Researcher: The target is an aspartyl protease from Pedobacter, possibly a single domain of it: MRPISIPLILISLQDDGFHLLVEIVVFGQKLFAVVDTGASRSVFDKTFVKEHLKELEHSEETQATTLFSTSSTLQAIIPTIKIGSLVLKDYETVALDLETVNQAYENLGHPPIIGILGSDLLLKYQAVINYKKMKLYLYR

The starting binder is a nanobody: QLQLVESGGGLVQAGGSMRLSCAASGSISGYPVGWHRQAPGKQRELVAAILVDATNYDDSVKGRFTISRDNTKNTVYLQMNSLKVEDTAVYYCARSESPLGPVGYWGQGTQVTVSS

Predicted starting complex, target first:
Amino acid sequence: MRPISIPLILISLQDDGFHLLVEIVVFGQKLFAVVDTGASRSVFDKTFVKEHLKELEHSEETQATTLFSTSSTLQAIIPTIKIGSLVLKDYETVALDLETVNQAYENLGHPPIIGILGSDLLLKYQAVINYKKMKLYLYR
Amino acid sequence: QLQLVESGGGLVQAGGSMRLSCAASGSISGYPVGWHRQAPGKQRELVAAILVDATNYDDSVKGRFTISRDNTKNTVYLQMNSLKVEDTAVYYCARSESPLGPVGYWGQGTQVTVSS
């Protein structure tokens, strides 16, 4: 079966290494997410989710331990996420504050992100990160 | 395994200042690093975090505490000014397990006691 192929964008954090971005479509908008093999869960920006899902924004709040979150997280269902030709419907996710990450990106002239694609999603779709071609491959 | 060792804690009078240091046994470059604290009978809570030059502070410490890092020394600092009795806690240095993931490494903690 041929994989779904998505371009990777490498961004420099200077002394703090590199991050990999992919374009996704959420709420009909083309936005960026970070591919993070070390993150256990995929997450989305709390402010972004709350702005688009007001009726579902506070179904459950919990404290998540990240180095950047000083507020509660919430669980949400995102109607549709597109990653290349992959379509995820009624995607259950955790939303947390990504403001500090996005401030670091802005200071370095990089686009903001609305999410992090973590190991849960990457493992489910048998992801391959191809640094030679700068592509993310996902397998249904 | 990465080890984080805090130092600089102790007893201080309210209104005073104190600087905590956290020495890492390996590289902290490219990773979010920060400080958490745990007061007696309470849950561990975020105090401050830094990635590159972007910082995030708990509202209770904004304007009083400053986090910084020196990647060449693998060291994280917390400058604490205008200390209050409510700042009394064990302070833990922390590093993320991945560039954007959860906390993966904790120090053993250093006690900060603020007396009235």

Numbering each chain sequentially, without an antibody scheme, what is the site?

Modeller: It spans the target's strand residues H19, V34, D36 and I116, its loops at G38–S40 and A64–S69, and a helical stretch from T100 to L108. All structures and binding outcomes here are predicted rather than measured.

Researcher: The first candidate is Y57→R/L100→R. Y57 in CDR2 has no stable contact. L100 in CDR3 nestles against target H19, V34, V101 and I116, its backbone hydrogen-bonding to D36. What is the net effect on binding?

Modeller: A large predicted loss, with no reliable placement of the nanobody. Arginine probably suits that mostly hydrophobic patch poorly, though either mutation could be responsible.

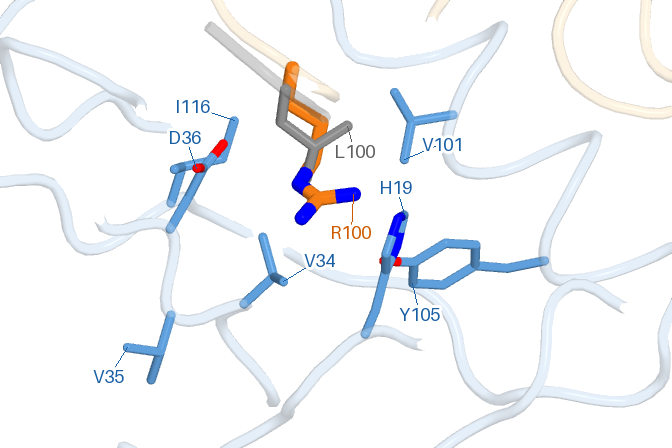
L100→R beside target H19, V34, D36 and I116, with the old side chain gray, the new orange and target residues blue. The close-ups each come from a single predicted structure, whose polar contacts are dashed; the text counts only contacts that most of the models share.

Researcher: In CDR3, E97 grazes target G38 and S40, while V103 lies against target T65, T66 and L67. Is E97→L/V103→I a stronger binder?

Modeller: Yes, predicted to be much stronger, and it becomes the current lead. L97 makes no lasting contact. I103 touches target T65 and L67, adding a backbone-to-backbone hydrogen bond with T65. Binder A94 and L100 gain target L67 and F68 respectively, although CDR1 loses bonds to target D15 and D16. Better backbone pairing may help, as may removing a negative charge near target D36.

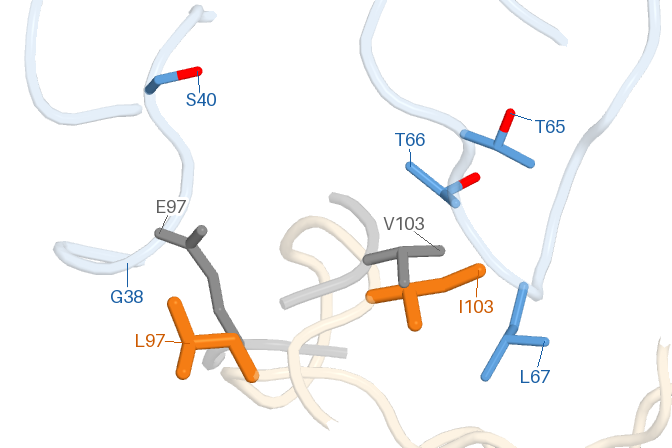
V103→I and E97→L with target G38, S40 and T65–L67.

Researcher: S98 in CDR3 hydrogen-bonds to target D36 and touches G38, and L100 occupies its hydrophobic patch. Is the effect of S98→P/L100→V on affinity positive, negative or null?

Modeller: Strongly negative in the prediction, with no dependable pose. Proline lacks serine's hydroxyl, and valine may be too short for the patch.

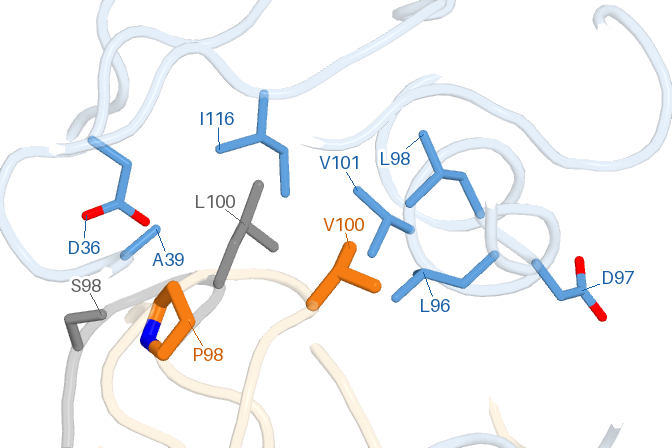
L100→V and S98→P with target D36, A39, V101 and I116.

Researcher: A54 in CDR2 rests on target T100, Q103 and A104, P99 in CDR3 on target H19, and L100 in its patch. What does A54→Q/P99→H/L100→I do overall?

Modeller: Predicted binding falls sharply, and no clear complex emerges. Isoleucine is still hydrophobic, so shape may matter, or the other two larger side chains may crowd the interface.

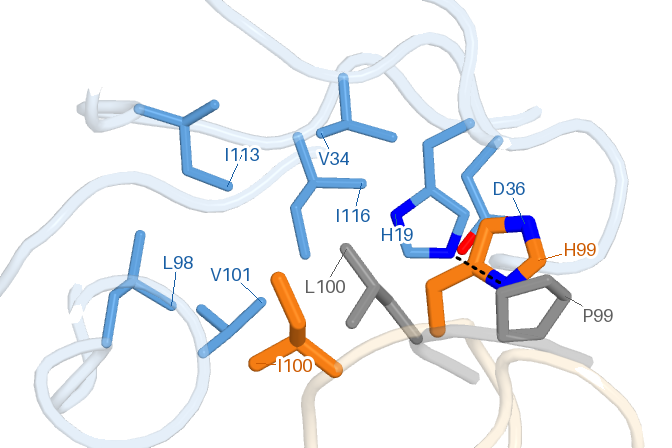
L100→I and P99→H with target H19, V34, D36 and I116.

Researcher: A49 in CDR2 touches target L67, while P99 and L100 share target H19. Does A49→L/P99→N/L100→Y bind more tightly?

Modeller: No, it is predicted to be far weaker, and its placement is uncertain. Leucine and tyrosine may be too bulky at these positions.

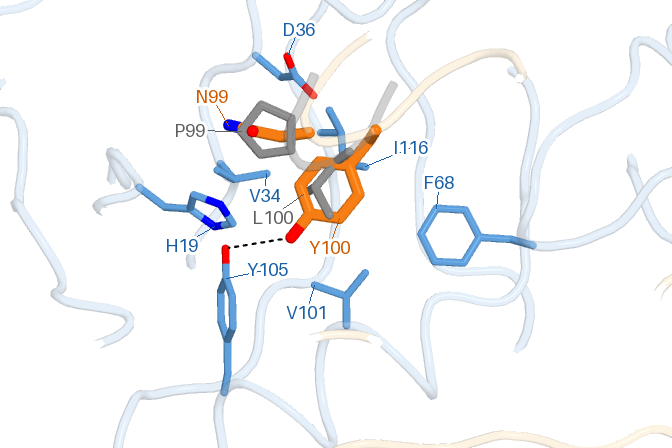
L100→Y and P99→N with target H19, V34, F68 and Y105.

Researcher: S29 in CDR1 skims target D15 and D16, V52 in CDR2 meets target A104 and L108, and L100 fills its patch. Which way does S29→M/V52→I/L100→S move affinity?

Modeller: Steeply down, as modelled, without a convincing pose. A small, polar serine would probably leave the hydrophobic patch uncovered.

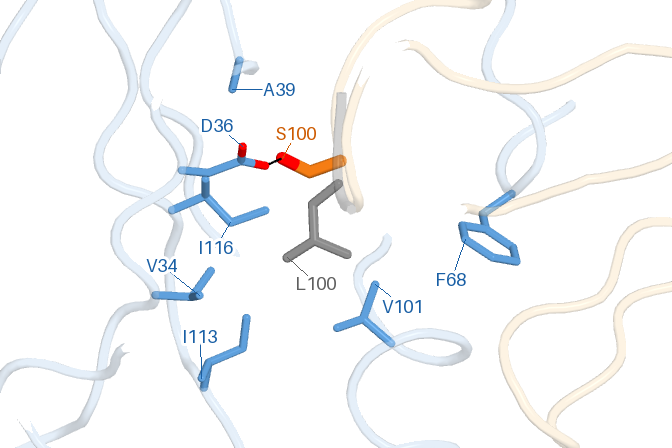
L100→S with target V34, D36, V101 and I116.

Researcher: Within CDR3, A94 contacts target L67, G101 brushes target D36, G38, A39, T66 and F68, and P102 brushes target G38 and T65. What is the net result of A94→G/G101→A/P102→N?

Modeller: A large loss in computed binding. A101 reaches target A39 and N102 hydrogen-bonds to target S40, but G94 hardly reaches target L67 and L100 loses target F68. Lost packing, or lost flexibility at 101, may outweigh the gains.

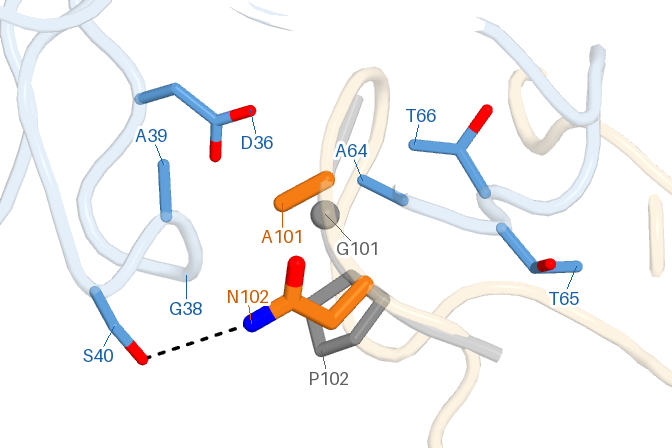
G101→A and P102→N with target G38, A39, S40 and T65.

Researcher: In CDR1, P32 sits against target L67 and V33 only grazes it. P102 still brushes target G38 and T65. Is P32→L/V33→M/P102→D stronger?

Modeller: Yes, it is predicted to be stronger, and these mutations join the current lead. L32 covers target L67 and F68, while M33 stays peripheral. D102 lies against target A39 and S40, hydrogen-bonding to S40's side chain and backbone and pairing backbones with G38. Leucine plausibly suits the exposed hydrophobic pair and aspartate the loop's hydrogen-bond donors, but neither is tested alone.

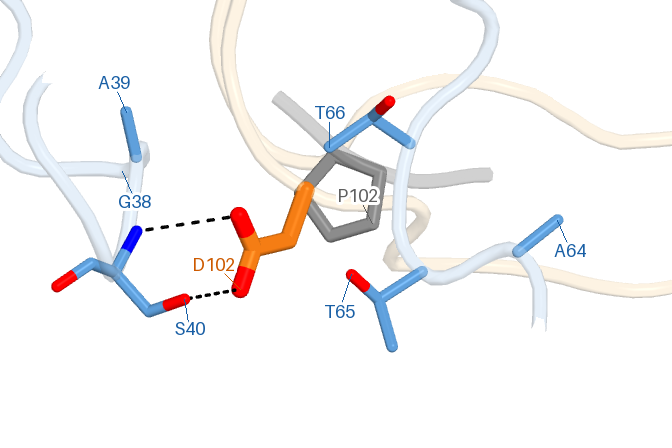
P102→D with target G38, A39 and S40.

Researcher: S29 now skims only target D16, and L100 holds target H19, V34, V101 and I116. Is S29→K/L100→K positive, negative or neutral?

Modeller: Strongly negative for predicted affinity. K29 meets target D16, but the nanobody shifts, K100 finds no stable partner, and S98 loses its bonds to target D36 and G38. Burying lysine's charge is probably too costly.

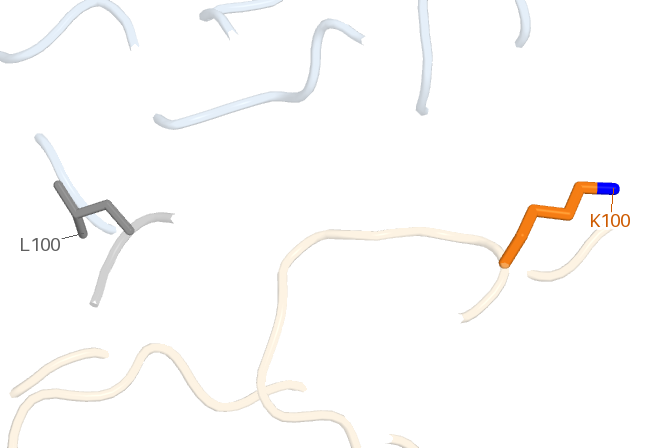
L100→K, with the old binder overlaid on the new pose and no target residue near enough to draw.

Researcher: S96 in CDR3 lightly touches target L67, as G101 does target D36, G38 and A39. On balance, what does S96→D/G101→A do?

Modeller: It is expected to weaken binding greatly. In a shifted pose, D96 only grazes target A39, A101 has no steady partner, and L32 leaves target L67 and F68. Added charge or bulk may distort CDR3.

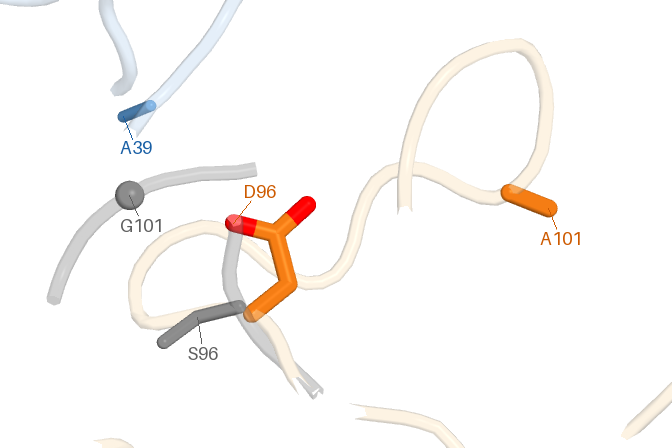
G101→A and S96→D near target A39, with the old binder overlaid on the new pose.

Researcher: S29 skims target D16, G34 in CDR1 skims target L67, and D102 bonds to target G38 and S40. Does S29→N/G34→E/D102→H bind better?

Modeller: No, far worse in the prediction. N29 bonds to the backbone of target D15, but the pose moves, E34 has no stable contact, and H102 merely brushes target R41, V43 and L96. Losing aspartate's bonds could explain it, as could placing a charge near target L67.

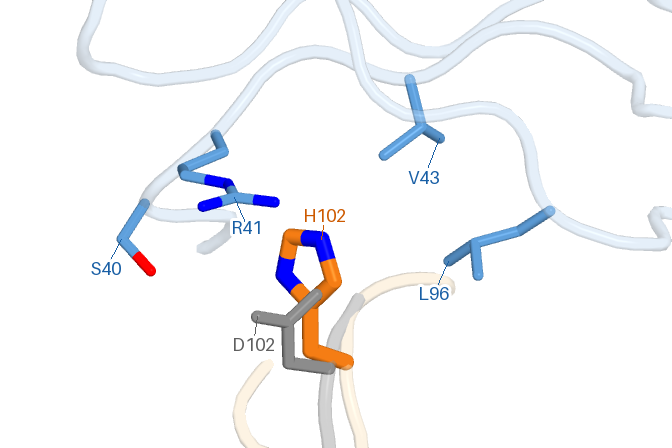
D102→H with target S40, R41, V43 and L96, the old binder overlaid on the new pose.

Researcher: M33 grazes target L67, while G101 brushes the target's G38–S40 loop and D102 grips it. How does M33→F/G101→D/D102→T affect affinity?

Modeller: The computed effect is strongly negative. F33 makes no lasting contact, D101 meets target A39, and T102 trades the hydrogen bonds for contact with target F68. An aspartate one position earlier apparently cannot substitute here.

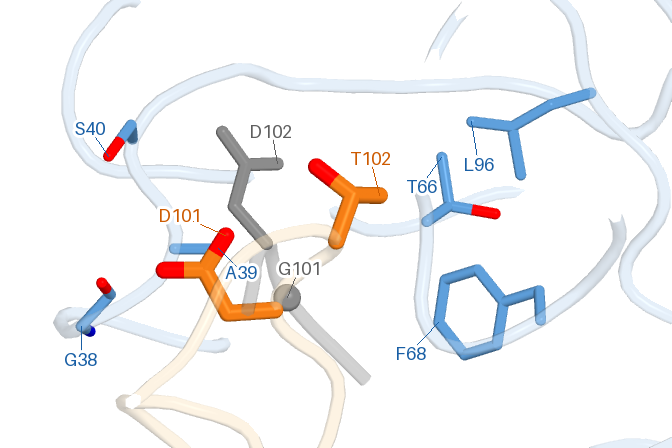
D102→T and G101→D with target G38–S40 and F68, the old binder overlaid on the new pose.

Researcher: A94 rests against target L67, and L100 in its patch. What is the net effect of A94→S/L100→R?

Modeller: A large predicted loss. The pose changes, S94 loses target L67, and R100 ends up on target V94 and L96, close to the like charge of R41. Again, the patch seems to reject a charged side chain.

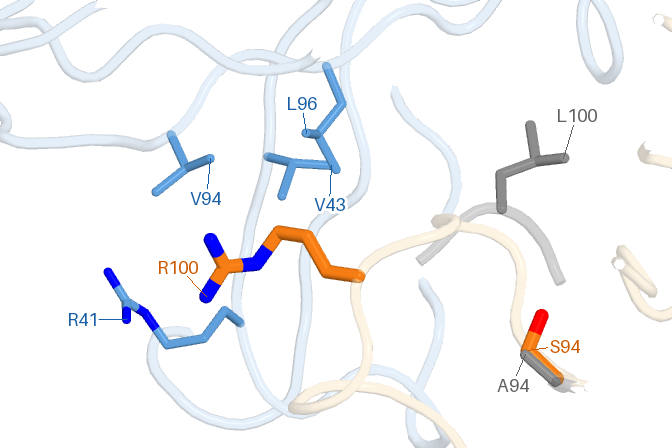
L100→R and A94→S with target R41, V94 and L96, the old binder overlaid on the new pose.

Researcher: S96 grazes target L67, S98 bonds to target D36 and G38, and P99 touches target H19. Is S96→G/S98→K/P99→R any stronger?

Modeller: No, it is modelled as much weaker. G96 and R99 lack stable contacts, K98 only skims target L96, and D102 loses part of its hold on target S40. Long, positive side chains probably fit this stretch poorly, despite the acidic target D36.

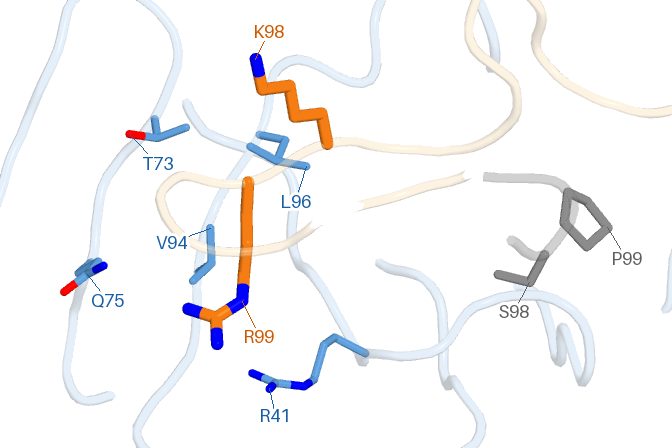
S98→K and P99→R with target R41, V94 and L96, the old binder overlaid on the new pose.

Researcher: L32 covers target L67 and F68, L51 in CDR2 meets target V101 and A104, and R95 in CDR3 grazes target L67. Does L32→V/L51→F/R95→K raise affinity, lower it or neither?

Modeller: It lowers predicted affinity greatly. Yet V32 and K95 keep the same partners, and F51 adds target L13, H19 and Y105. S98 loses its bond to target G38, but the contacts do not really explain so large a drop.

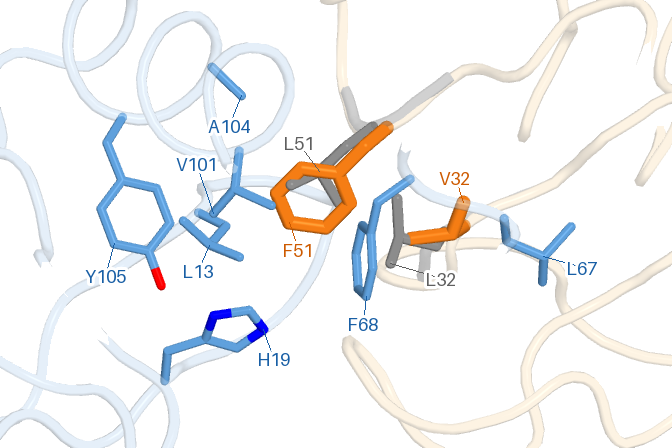
L51→F and L32→V with target L13, H19, L67, F68 and Y105.

Researcher: A54 lies on target T100, Q103 and A104, and R95 brushes target L67. What is the overall change with A54→S/R95→P?

Modeller: A large loss of expected binding. S54 keeps its partners and adds a hydrogen bond to the backbone of target A104. However, the pose shifts, P95 just grazes target G38, and both L32 and framework L46 lose target L67. Proline may deform the base of CDR3.

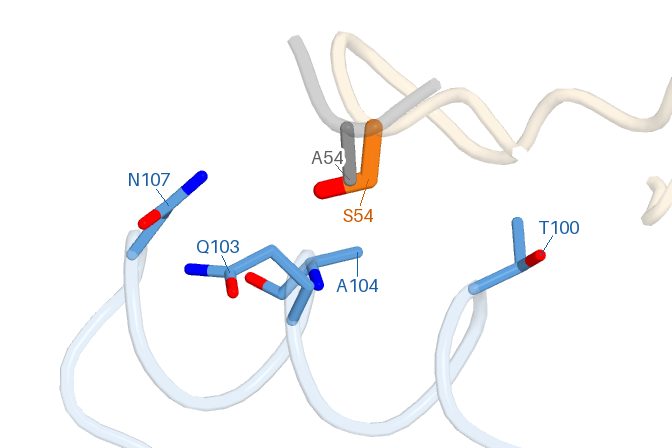
A54→S with target T100, Q103, A104 and N107.

Researcher: G34 skims target L67, L51 meets target V101 and A104, and G101 brushes target D36, G38 and A39. Is G34→R/L51→F/G101→S a tighter binder?

Modeller: No, it is predicted to be far weaker. F51 adds target H19 and Y105 and S101 meets target A39, but R34 finds no steady partner, and the displaced L32 and L46 lose target L67. Either glycine may provide room that a side chain takes away.

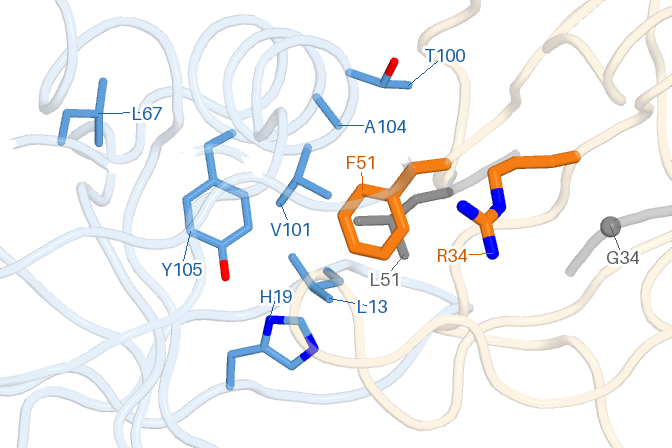
L51→F and G34→R with target H19, L67, A104 and Y105, the old binder overlaid on the new pose.

Researcher: Which design is best overall?

Modeller: The one carrying P32→L/V33→M/E97→L/P102→D/V103→I, with a confidently modelled interface and far stronger predicted binding than the start: QLQLVESGGGLVQAGGSMRLSCAASGSISGYLMGWHRQAPGKQRELVAAILVDATNYDDSVKGRFTISRDNTKNTVYLQMNSLKVEDTAVYYCARSLSPLGDIGYWGQGTQVTVSS

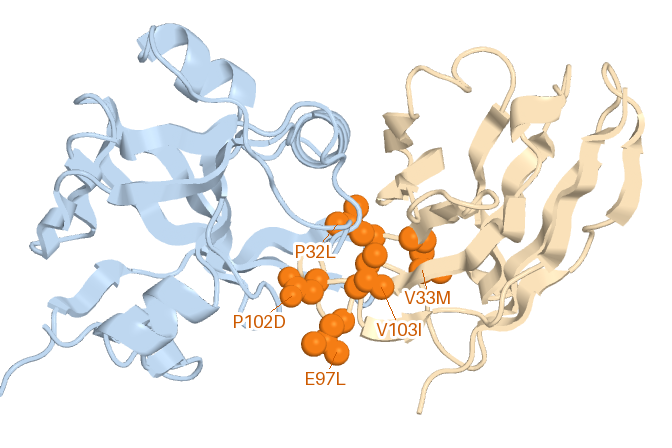
The final complex, with the target pale blue, the binder pale orange and the mutated side chains as orange spheres.

Researcher: So what does this target want from a binder?

Modeller: The predictions favor a CDR3 with leucine at 100 against target H19, V34, V101 and I116, and proline at 99 beside it. Hydrogen bonds flank them, from serine at 98 to target D36 and G38, and from aspartate at 102 to target G38 and S40. Nonpolar L32, L46, A94 and I103 gather around target L67. L51 and A54 lie on the target helix, where D53 bonds to target N107.

Mutations always come in groups here, so individual roles are inferred. Still, the predictions argue against replacing L100 or S98, adding side chains at G34 or G101, or putting proline at 95. They also disfavor gaining contacts elsewhere at the cost of the packing around target L67.